# Mutating a nanobody against a Kribbella DUF305 domain-containing protein

The target was a DUF305 domain-containing protein from Kribbella.

Target sequence: MAVGVLAAVLLAGCGDPDQKLRDNAAQTARTAASDVNTTRLVVEQLQAHRLWIQPARRMVDDAEKSLGTTADSFSTQQPSTEQSARLYEQVNSTLDDAVAAVTAVRIALGNSDLAAAERQLAALQLSGEDLDQVGELAK

Starting nanobody, numbered sequentially rather than by an antibody scheme: QVQLQESGGGLVQAGGSLRLSCVASGRTLDDYTIVWFRQAPGKERKFVAAIRLGRARYAESVKGRFTISRDNAKNTVHLQMNSLKPEDTAVYYCHSFLLRRLEDYWGKGTQVTVSS

Predicted starting complex, target first:
């Protein structure tokens, strides 16, 4: 009798096709937001003369690699419902914006072009806010 | 408000091509992500392709055969569908969203039928 009750509970939990995607989306949004915020802070510290260009290049290169890995990992999700397909595209849309902005900073710093890096601050702020928003939608 | 209207569906034989259009009215959608979904009989709507700021993404089942593009001057998104297969038969819906405004819109859909 007790065995049948435990089996029913476990099966009910395994029957939510959207929960894994929601959990992955929330985790993806948090990790990507951290990479975007790191990139924004690096540019701000360069502006304030509180950071040297070589450590800045390293930090942004690492953020770009982490963001790329995060985006690639999430892209393997396979949404099974219309609702999860919408969340999937919302996350990917925000990751694409974040990747574009972080990559533009990496390129700018590689060229020692702080002005070009500074022009990305608005995009970094917006993509960070969008990642926070999509993380909330995933909960 | 935004209204989306799809066109370009129809009947085509396997191996053929169709070009779908989604025209937006009411507001320019430059900042919006535009997505094509499709719905086969008796199934949920499934992702086909998306475009945002010139970047495109495709479902694996259509990659290499379908191309999404945007003409901002005409506020229009296209889906070029080549090498069509019977399993591409579905109602195709245009969908748009912008997270910052918590907005999403759906078109009415256009039927695509691929005969063997």
């Amino acid at each position: 009798m007790a065995v049948g009750v435990l089996a029913a509970v476990l099966l009910a939990g395994c029957g939510d096709p959207d929960q894994k995607l929601r959990d992955n989306a929330a985790q993806t949004a948090r990790t990507a937001a951290s990479d975007v915020n790191t990139t924004r802070l690096v540019v701000e510290q360069l502006q304030a003369h509180r950071l040297w260009i070589q450590p800045a290049r390293r930090m942004v290169d690492d953020a770009e690699k982490s963001l790329g890995t995060t985006a690639d990992s999430f892209s393997t999700q396979q949404p099974s419902t219309e609702q999860s397909a919408r969340l999937y595209e919302q996350v990917n849309s925000t990751l694409d914006d974040a990747v574009a902005a972080v990559t533009a900073v990496r390129i700018a710093l590689g060229n020692s072009d702080l002005a070009a890096a500074e022009r990305q601050l608005a995009a970094l702020q917006l993509s960070g806010e969008d990642l926070d928003q999509v993380g909330e939608l995933a909960k | 408000q935004v209204q989306l209207q799809e066109s370009g569906g129809g009947l085509v034989q396997a191996g053929g091509s169709l070009r779908l259009s989604c025209v937006a009215s009411g507001r320019t959608l430059d900042d919006y992500t535009i997505v094509w979904f499709r719905q086969a009989p008796g199934k949920e709507r499934k992702f086909v392709a998306a475009i945002r700021l010139g970047r495109a993404r495709y479902a694996e089942s259509v990659k290499g055969r379908f191309t999404i593009s945007r003409d901002n001057a005409k506020n229009t998104v296209h889906l070029q569908m080549n090498s069509l297969k019977p399993e591409d038969t579905a109602v195709y819906y245009c969908h748009s969203f912008l997270l910052r405004r918590l907005e999403d819109y759906w078109g009415k859909g256009t039927q695509v039928t691929v005969s063997s």

Every structure and binding outcome here was computed, and nothing was measured in an experiment.

## Trial 1: R52G

The first mutation removed the side chain of binder R52, a CDR2 residue that lay against target D97 and formed a salt bridge with it. Predicted affinity stayed about the same, so the starting design remained the running best.

G52 made no lasting contact, and binder R55 also lost its salt bridge to D97, while binder F97 came off target S93. Meanwhile, binder L53 settled against D97, and binder L99 reached target D130 and Q133. The new packing may have offset the lost charge pairs.

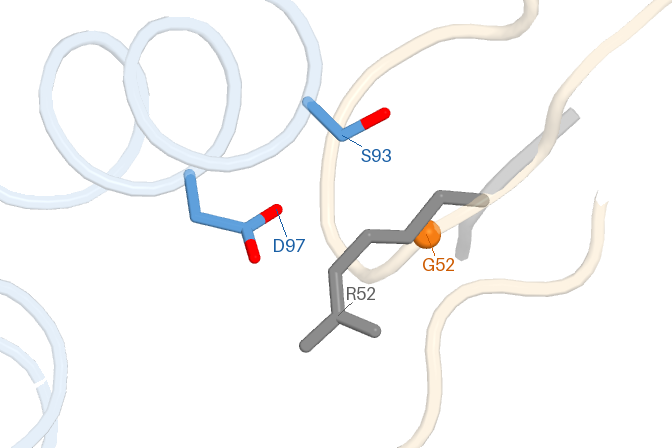
R52G beside target S93 and D97, with the old side chain in gray, the new one in orange and target residues in blue. Dashes in these pictures mark polar contacts in a single prediction; a bond that most other predictions lack is treated as absent in the text.

## Trial 2: L99E and L102V

Both mutations fell in CDR3, where binder L99 had rested on target Q90 and V134, and binder L102 on target Q133. Together they were predicted to weaken binding greatly, and both were discarded.

The variant could not be placed reliably on the target. Glutamate at 99 would have put a negative charge beside hydrophobic V134 and near acidic D130, a plausible cause, although the pairing left each mutation's share unknown.

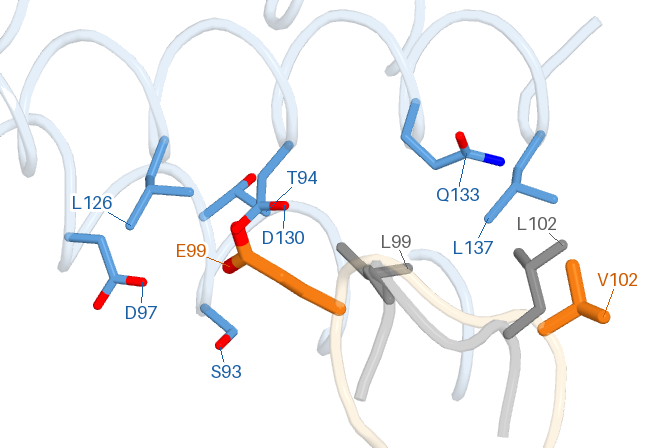
L99E and L102V laid onto the earlier pose, near target T94, D130, Q133 and L137.

## Trial 3: R57T and R100H

Binder R57, in CDR2, formed salt bridges with target E89 and D96, leaned on N92 and hydrogen-bonded to its backbone. Binder R100, in CDR3, paired with target D130. Replacing them with threonine and histidine gave a far poorer predicted binder, and the running best was unchanged.

No dependable binding geometry emerged. Threonine is short and neutral, and histidine is mostly uncharged at neutral pH, so salt bridges in both loops were probably forfeited. Either loss could have been responsible.

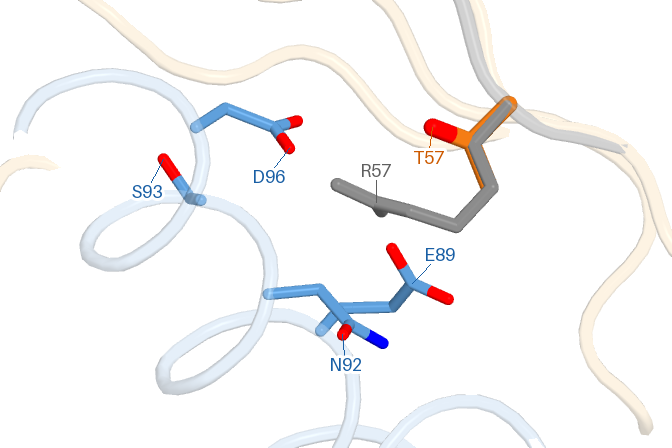
R57T laid onto the earlier pose, among target E89, N92, S93 and D96.

## Trial 4: R57Y

Here binder R57 alone was changed, with tyrosine replacing the side chain that linked target E89, N92 and D96. The mutation was predicted to be severely damaging and was dropped.

The modelled complex was again uncertain, which showed that changing position 57 was enough to unsettle it. Tyrosine offers bulk and a hydrogen bond donor, but it presumably could not replace a positive charge between two carboxylates.

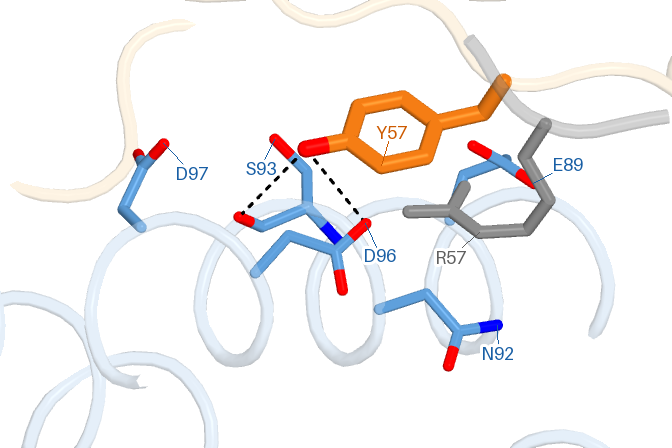
R57Y with target E89, N92, S93, D96 and D97.

## Trial 5: R57I

Isoleucine was next to replace binder R57 at its site against target E89, N92 and D96. Predicted affinity decreased sharply, leaving the starting design in place.

This variant also lacked a trustworthy pose. A branched hydrocarbon can form neither salt bridges nor side-chain hydrogen bonds, so it was likely a poor match for this acidic, polar stretch of helix.

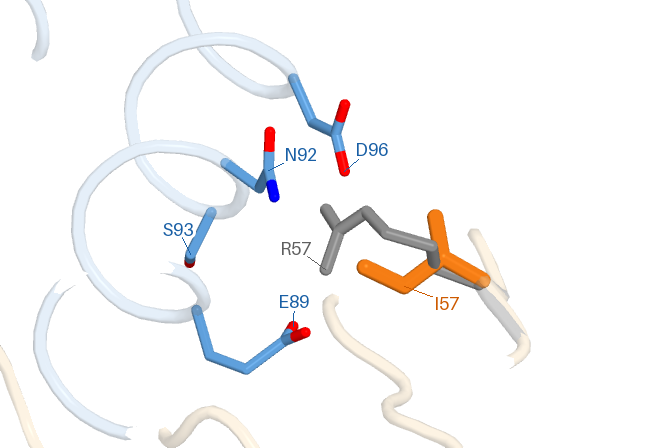
R57I laid onto the earlier pose, next to target E89, N92, S93 and D96.

## Trial 6: L99F

Binder L99, the CDR3 residue touching target Q90 and V134, became phenylalanine. This was predicted to strengthen binding, and the variant became the running best.

F99 kept those partners and added target T94, D130, Q133 and L137, spanning two helical stretches. Binder F47 also gained packing against target Y88, and binder R100 against target L126. The salt bridge from binder R55 to target D97 disappeared, as did the contact between binder L102 and target Q133. The larger ring probably filled the space between the helices more completely than leucine had, outweighing those losses.

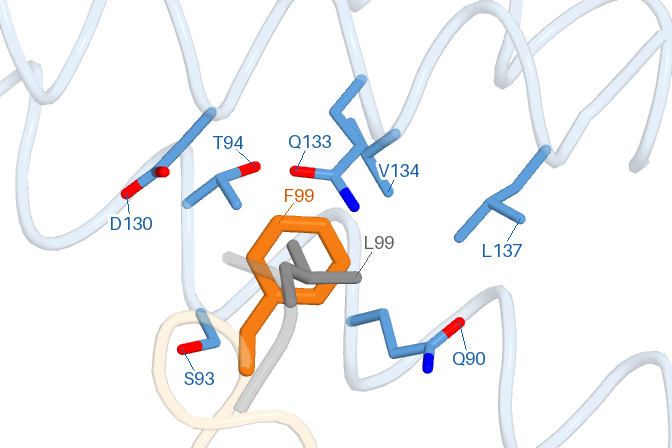
L99F surrounded by target Q90, S93, T94, D130, Q133, V134 and L137.

## Trial 7: Y32H and L102A

In the L99F design, neither binder Y32 in CDR1 nor binder L102 in CDR3 touched the target consistently. Changing them to histidine and alanine was expected to help binding, and both mutations were carried forward.

H32 and A102 made no persistent contacts either, so the interface did not explain the gain. An effect on loop shape was possible, but neither mutation could be credited individually.

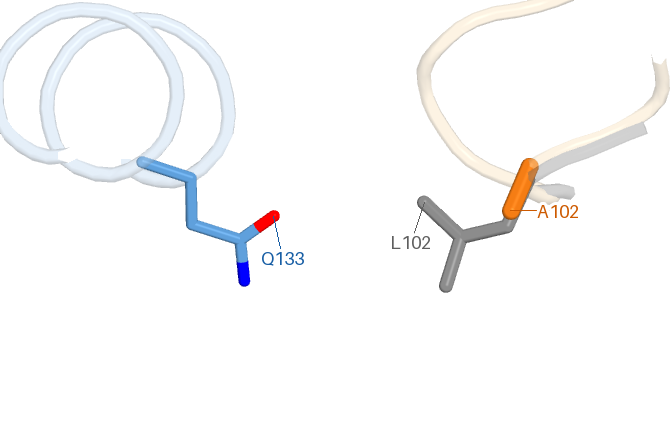
L102A near target Q133.

## Trial 8: L29F

Binder L29, a CDR1 residue with no regular target partner, was enlarged to phenylalanine. The change was predicted to be tolerated but brought no clear benefit, so the running best kept leucine.

F29 likewise stayed off the target, which probably explained why the extra bulk mattered so little.

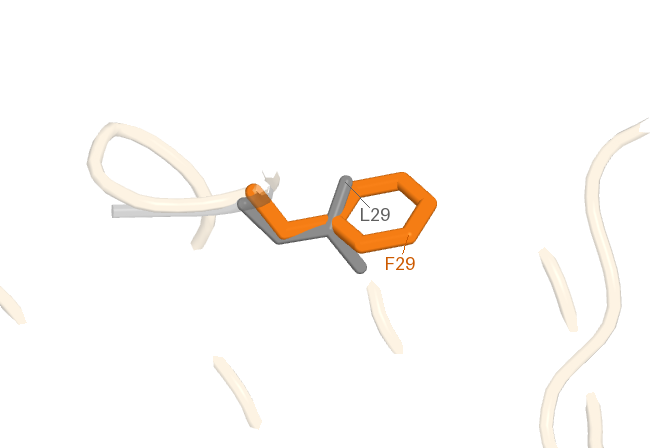
L29F, with no target residue close enough to be drawn.

## Trial 9: R52G

R52G was tried again, now alongside Y32H, L99F and L102A. In this background, binder R52 lay against target S93 and D96 and formed a salt bridge with D97. Predicted affinity increased, and G52 joined the running best.

The glycine only grazed D96, but binder R57 gained packing against target E89, and the backbone of binder Y58 formed a hydrogen bond with target Q78. Removing a bulky side chain may have let CDR2 seat more closely. The same mutation had been neutral in trial 1, perhaps because there it also cost the R55 salt bridge, which this background had already lost.

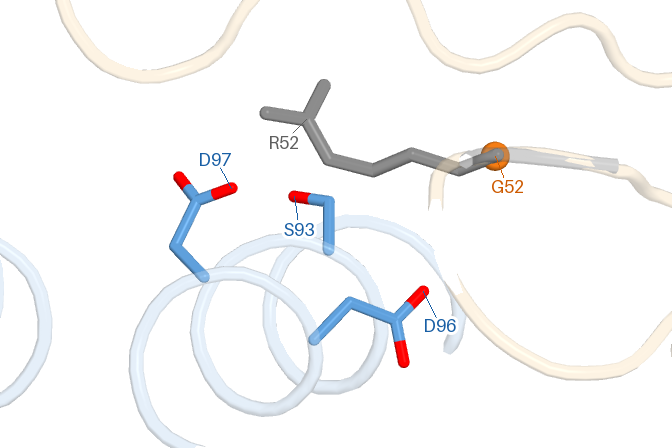
R52G next to target S93, D96 and D97.

## Trial 10: R57E and Y58W

These neighboring CDR2 mutations replaced binder R57, which now packed against target Y88, E89 and N92 while bridging E89 and D96, and binder Y58, whose backbone bonded to target Q78. The pair was expected to hurt binding badly and was not kept.

The prediction yielded no convincing complex. Glutamate at 57 would have faced two like charges, so repulsion was a likely contributor. The effect of tryptophan at 58 could not be separated out.

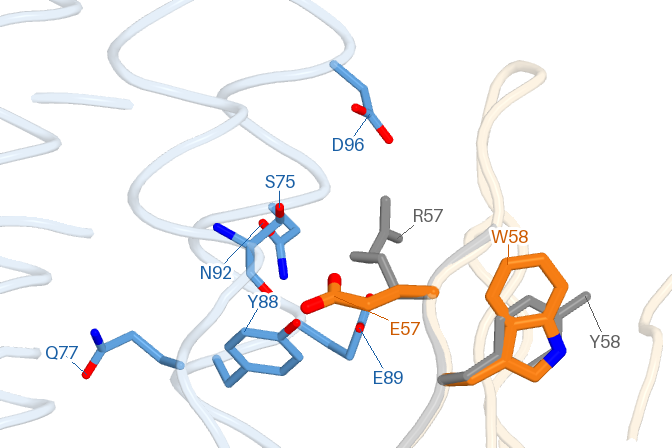
R57E and Y58W laid onto the earlier pose, with target Q77, Y88, E89, N92 and D96.

## Trial 11: R57M

Methionine, long and flexible like arginine but uncharged, replaced binder R57 at its site on target Y88, E89, N92 and D96. The result was a much poorer predicted binder, and the running best retained arginine.

The nanobody adopted a different pose, with M57 against target A122, Q125 and L126. Length alone apparently could not hold the original site. Taken with the other substitutions here, this suggested that the positive, hydrogen-bonding tip of arginine was what mattered.

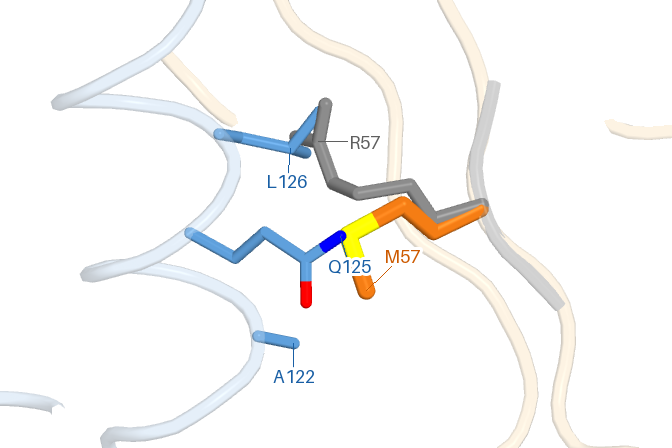
R57M near target A122, Q125 and L126, with the old binder laid onto the new pose.

## Trial 12: I34M

Binder I34, in CDR1, had no sustained contact with the target and was changed to methionine. Predicted binding was essentially unchanged, and the mutation was left behind.

M34 found no target partner either. This position usually points into a nanobody's core, where one hydrophobic residue could plausibly stand in for another.

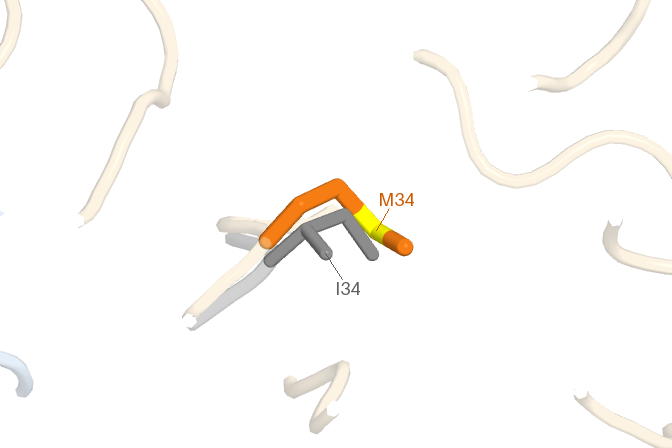
I34M, with no target residue near enough to show.

## Trial 13: F99Y and D104E

Two conservative mutations were made in CDR3. Binder F99 had been nestled among target Q90, T94, D130, Q133, V134 and L137, and binder D104 had formed a salt bridge with target R86. The combination was predicted to weaken binding substantially, so neither was adopted.

E104 preserved the salt bridge. Y99 still touched Q90, T94 and D130, added target S93, and hydrogen-bonded to target D97 and D130, but it no longer reached Q133, V134 or L137. Elsewhere, binder F97 lost its packing on S93 and binder R100 its packing on D130, while binder W106 gained contact with target E82.

The hydroxyl may have drawn the ring toward the carboxylates and away from the hydrophobic residues. That made F99Y the likelier cause, though it was not tested alone.

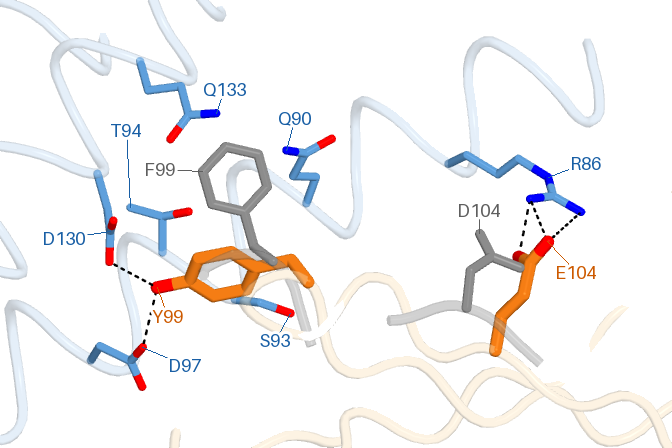
F99Y and D104E with target R86, Q90, T94, D97, D130 and Q133.

## Trial 14: Y58L and F99P

Leucine replaced binder Y58, whose backbone bonded to target Q78, and proline replaced binder F99, whose ring lay between the target helices bearing Q90 and V134. Predicted affinity fell steeply, and the running best stood.

No reliable pose was found. Proline would have removed the aromatic packing and constrained the CDR3 backbone, whereas leucine could in principle have kept a backbone hydrogen bond. F99P was therefore the stronger suspect, but Y58L could not be cleared.

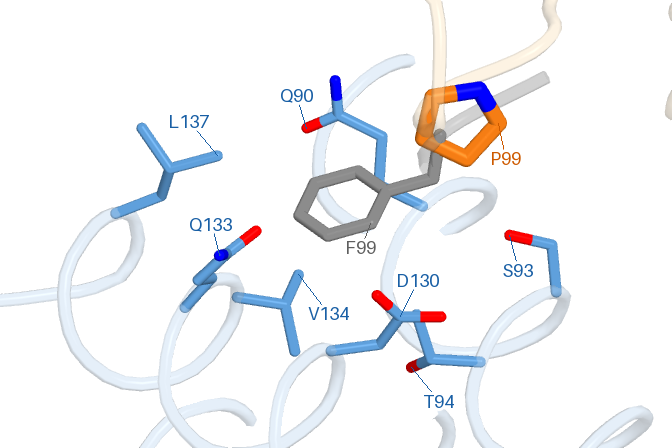
F99P laid onto the earlier pose, among target Q90, T94, D130, Q133, V134 and L137.

## Trial 15: L29F

L29F was repeated in the design carrying G52, where binder L29 still had no stable target contact. It was expected neither to help nor to hurt binding appreciably and was not retained.

As in trial 8, F29 did not engage the target, consistent with a position outside the interface.

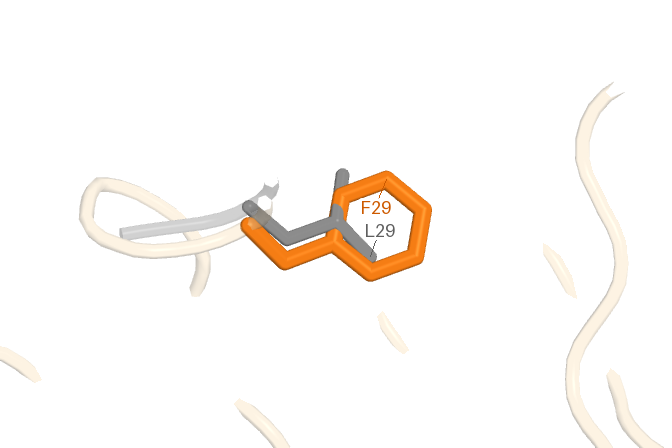
L29F in the G52 background, with no target residue close enough to draw.

## The overall best design and what the target wants

The overall best design came from trial 9 and carried Y32H, R52G, L99F and L102A. It was a far better predicted binder than the start, with a confidently modelled interface.

Final sequence: QVQLQESGGGLVQAGGSLRLSCVASGRTLDDHTIVWFRQAPGKERKFVAAIGLGRARYAESVKGRFTISRDNAKNTVHLQMNSLKPEDTAVYYCHSFLFRRAEDYWGKGTQVTVSS

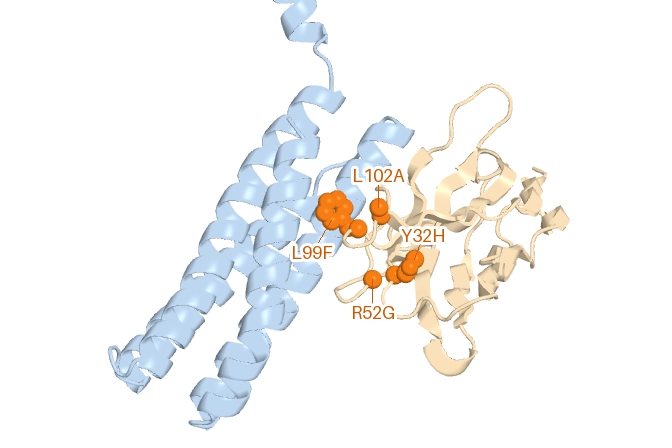
The whole final complex, with the target in pale blue, the binder in pale orange and the side chains that differ from the start as orange spheres.

The predictions favored arginine at binder position 57, pairing with target E89 and D96. Aromatic, branched and flexible neutral replacements all fared much worse there. At binder position 99, they favored phenylalanine, a large nonpolar ring reaching from target Q90 and T94 across to V134 and L137. Variants with glutamate, tyrosine or proline there were much poorer predicted binders, although each carried a second mutation.

Around these anchors, the final model paired binder R100 with target D130 and binder D104 with target R86. Binder F97 lay on target E89, Q90 and S93, and framework residues F37 and F47 covered target A85 and P79, Y88 and E89, respectively. These contacts suggested keeping complementary charges and aromatic packing, but none of these positions was tested alone.

Glycine was favored at binder position 52 once the other retained mutations were present, despite costing a salt bridge. H32 and A102 were favored as a pair for reasons the contacts did not reveal, and the hydrophobic swaps at 29 and 34 made little difference. Above all, the predictions argued against removing the positive charge at 57 or giving up the nonpolar ring at 99.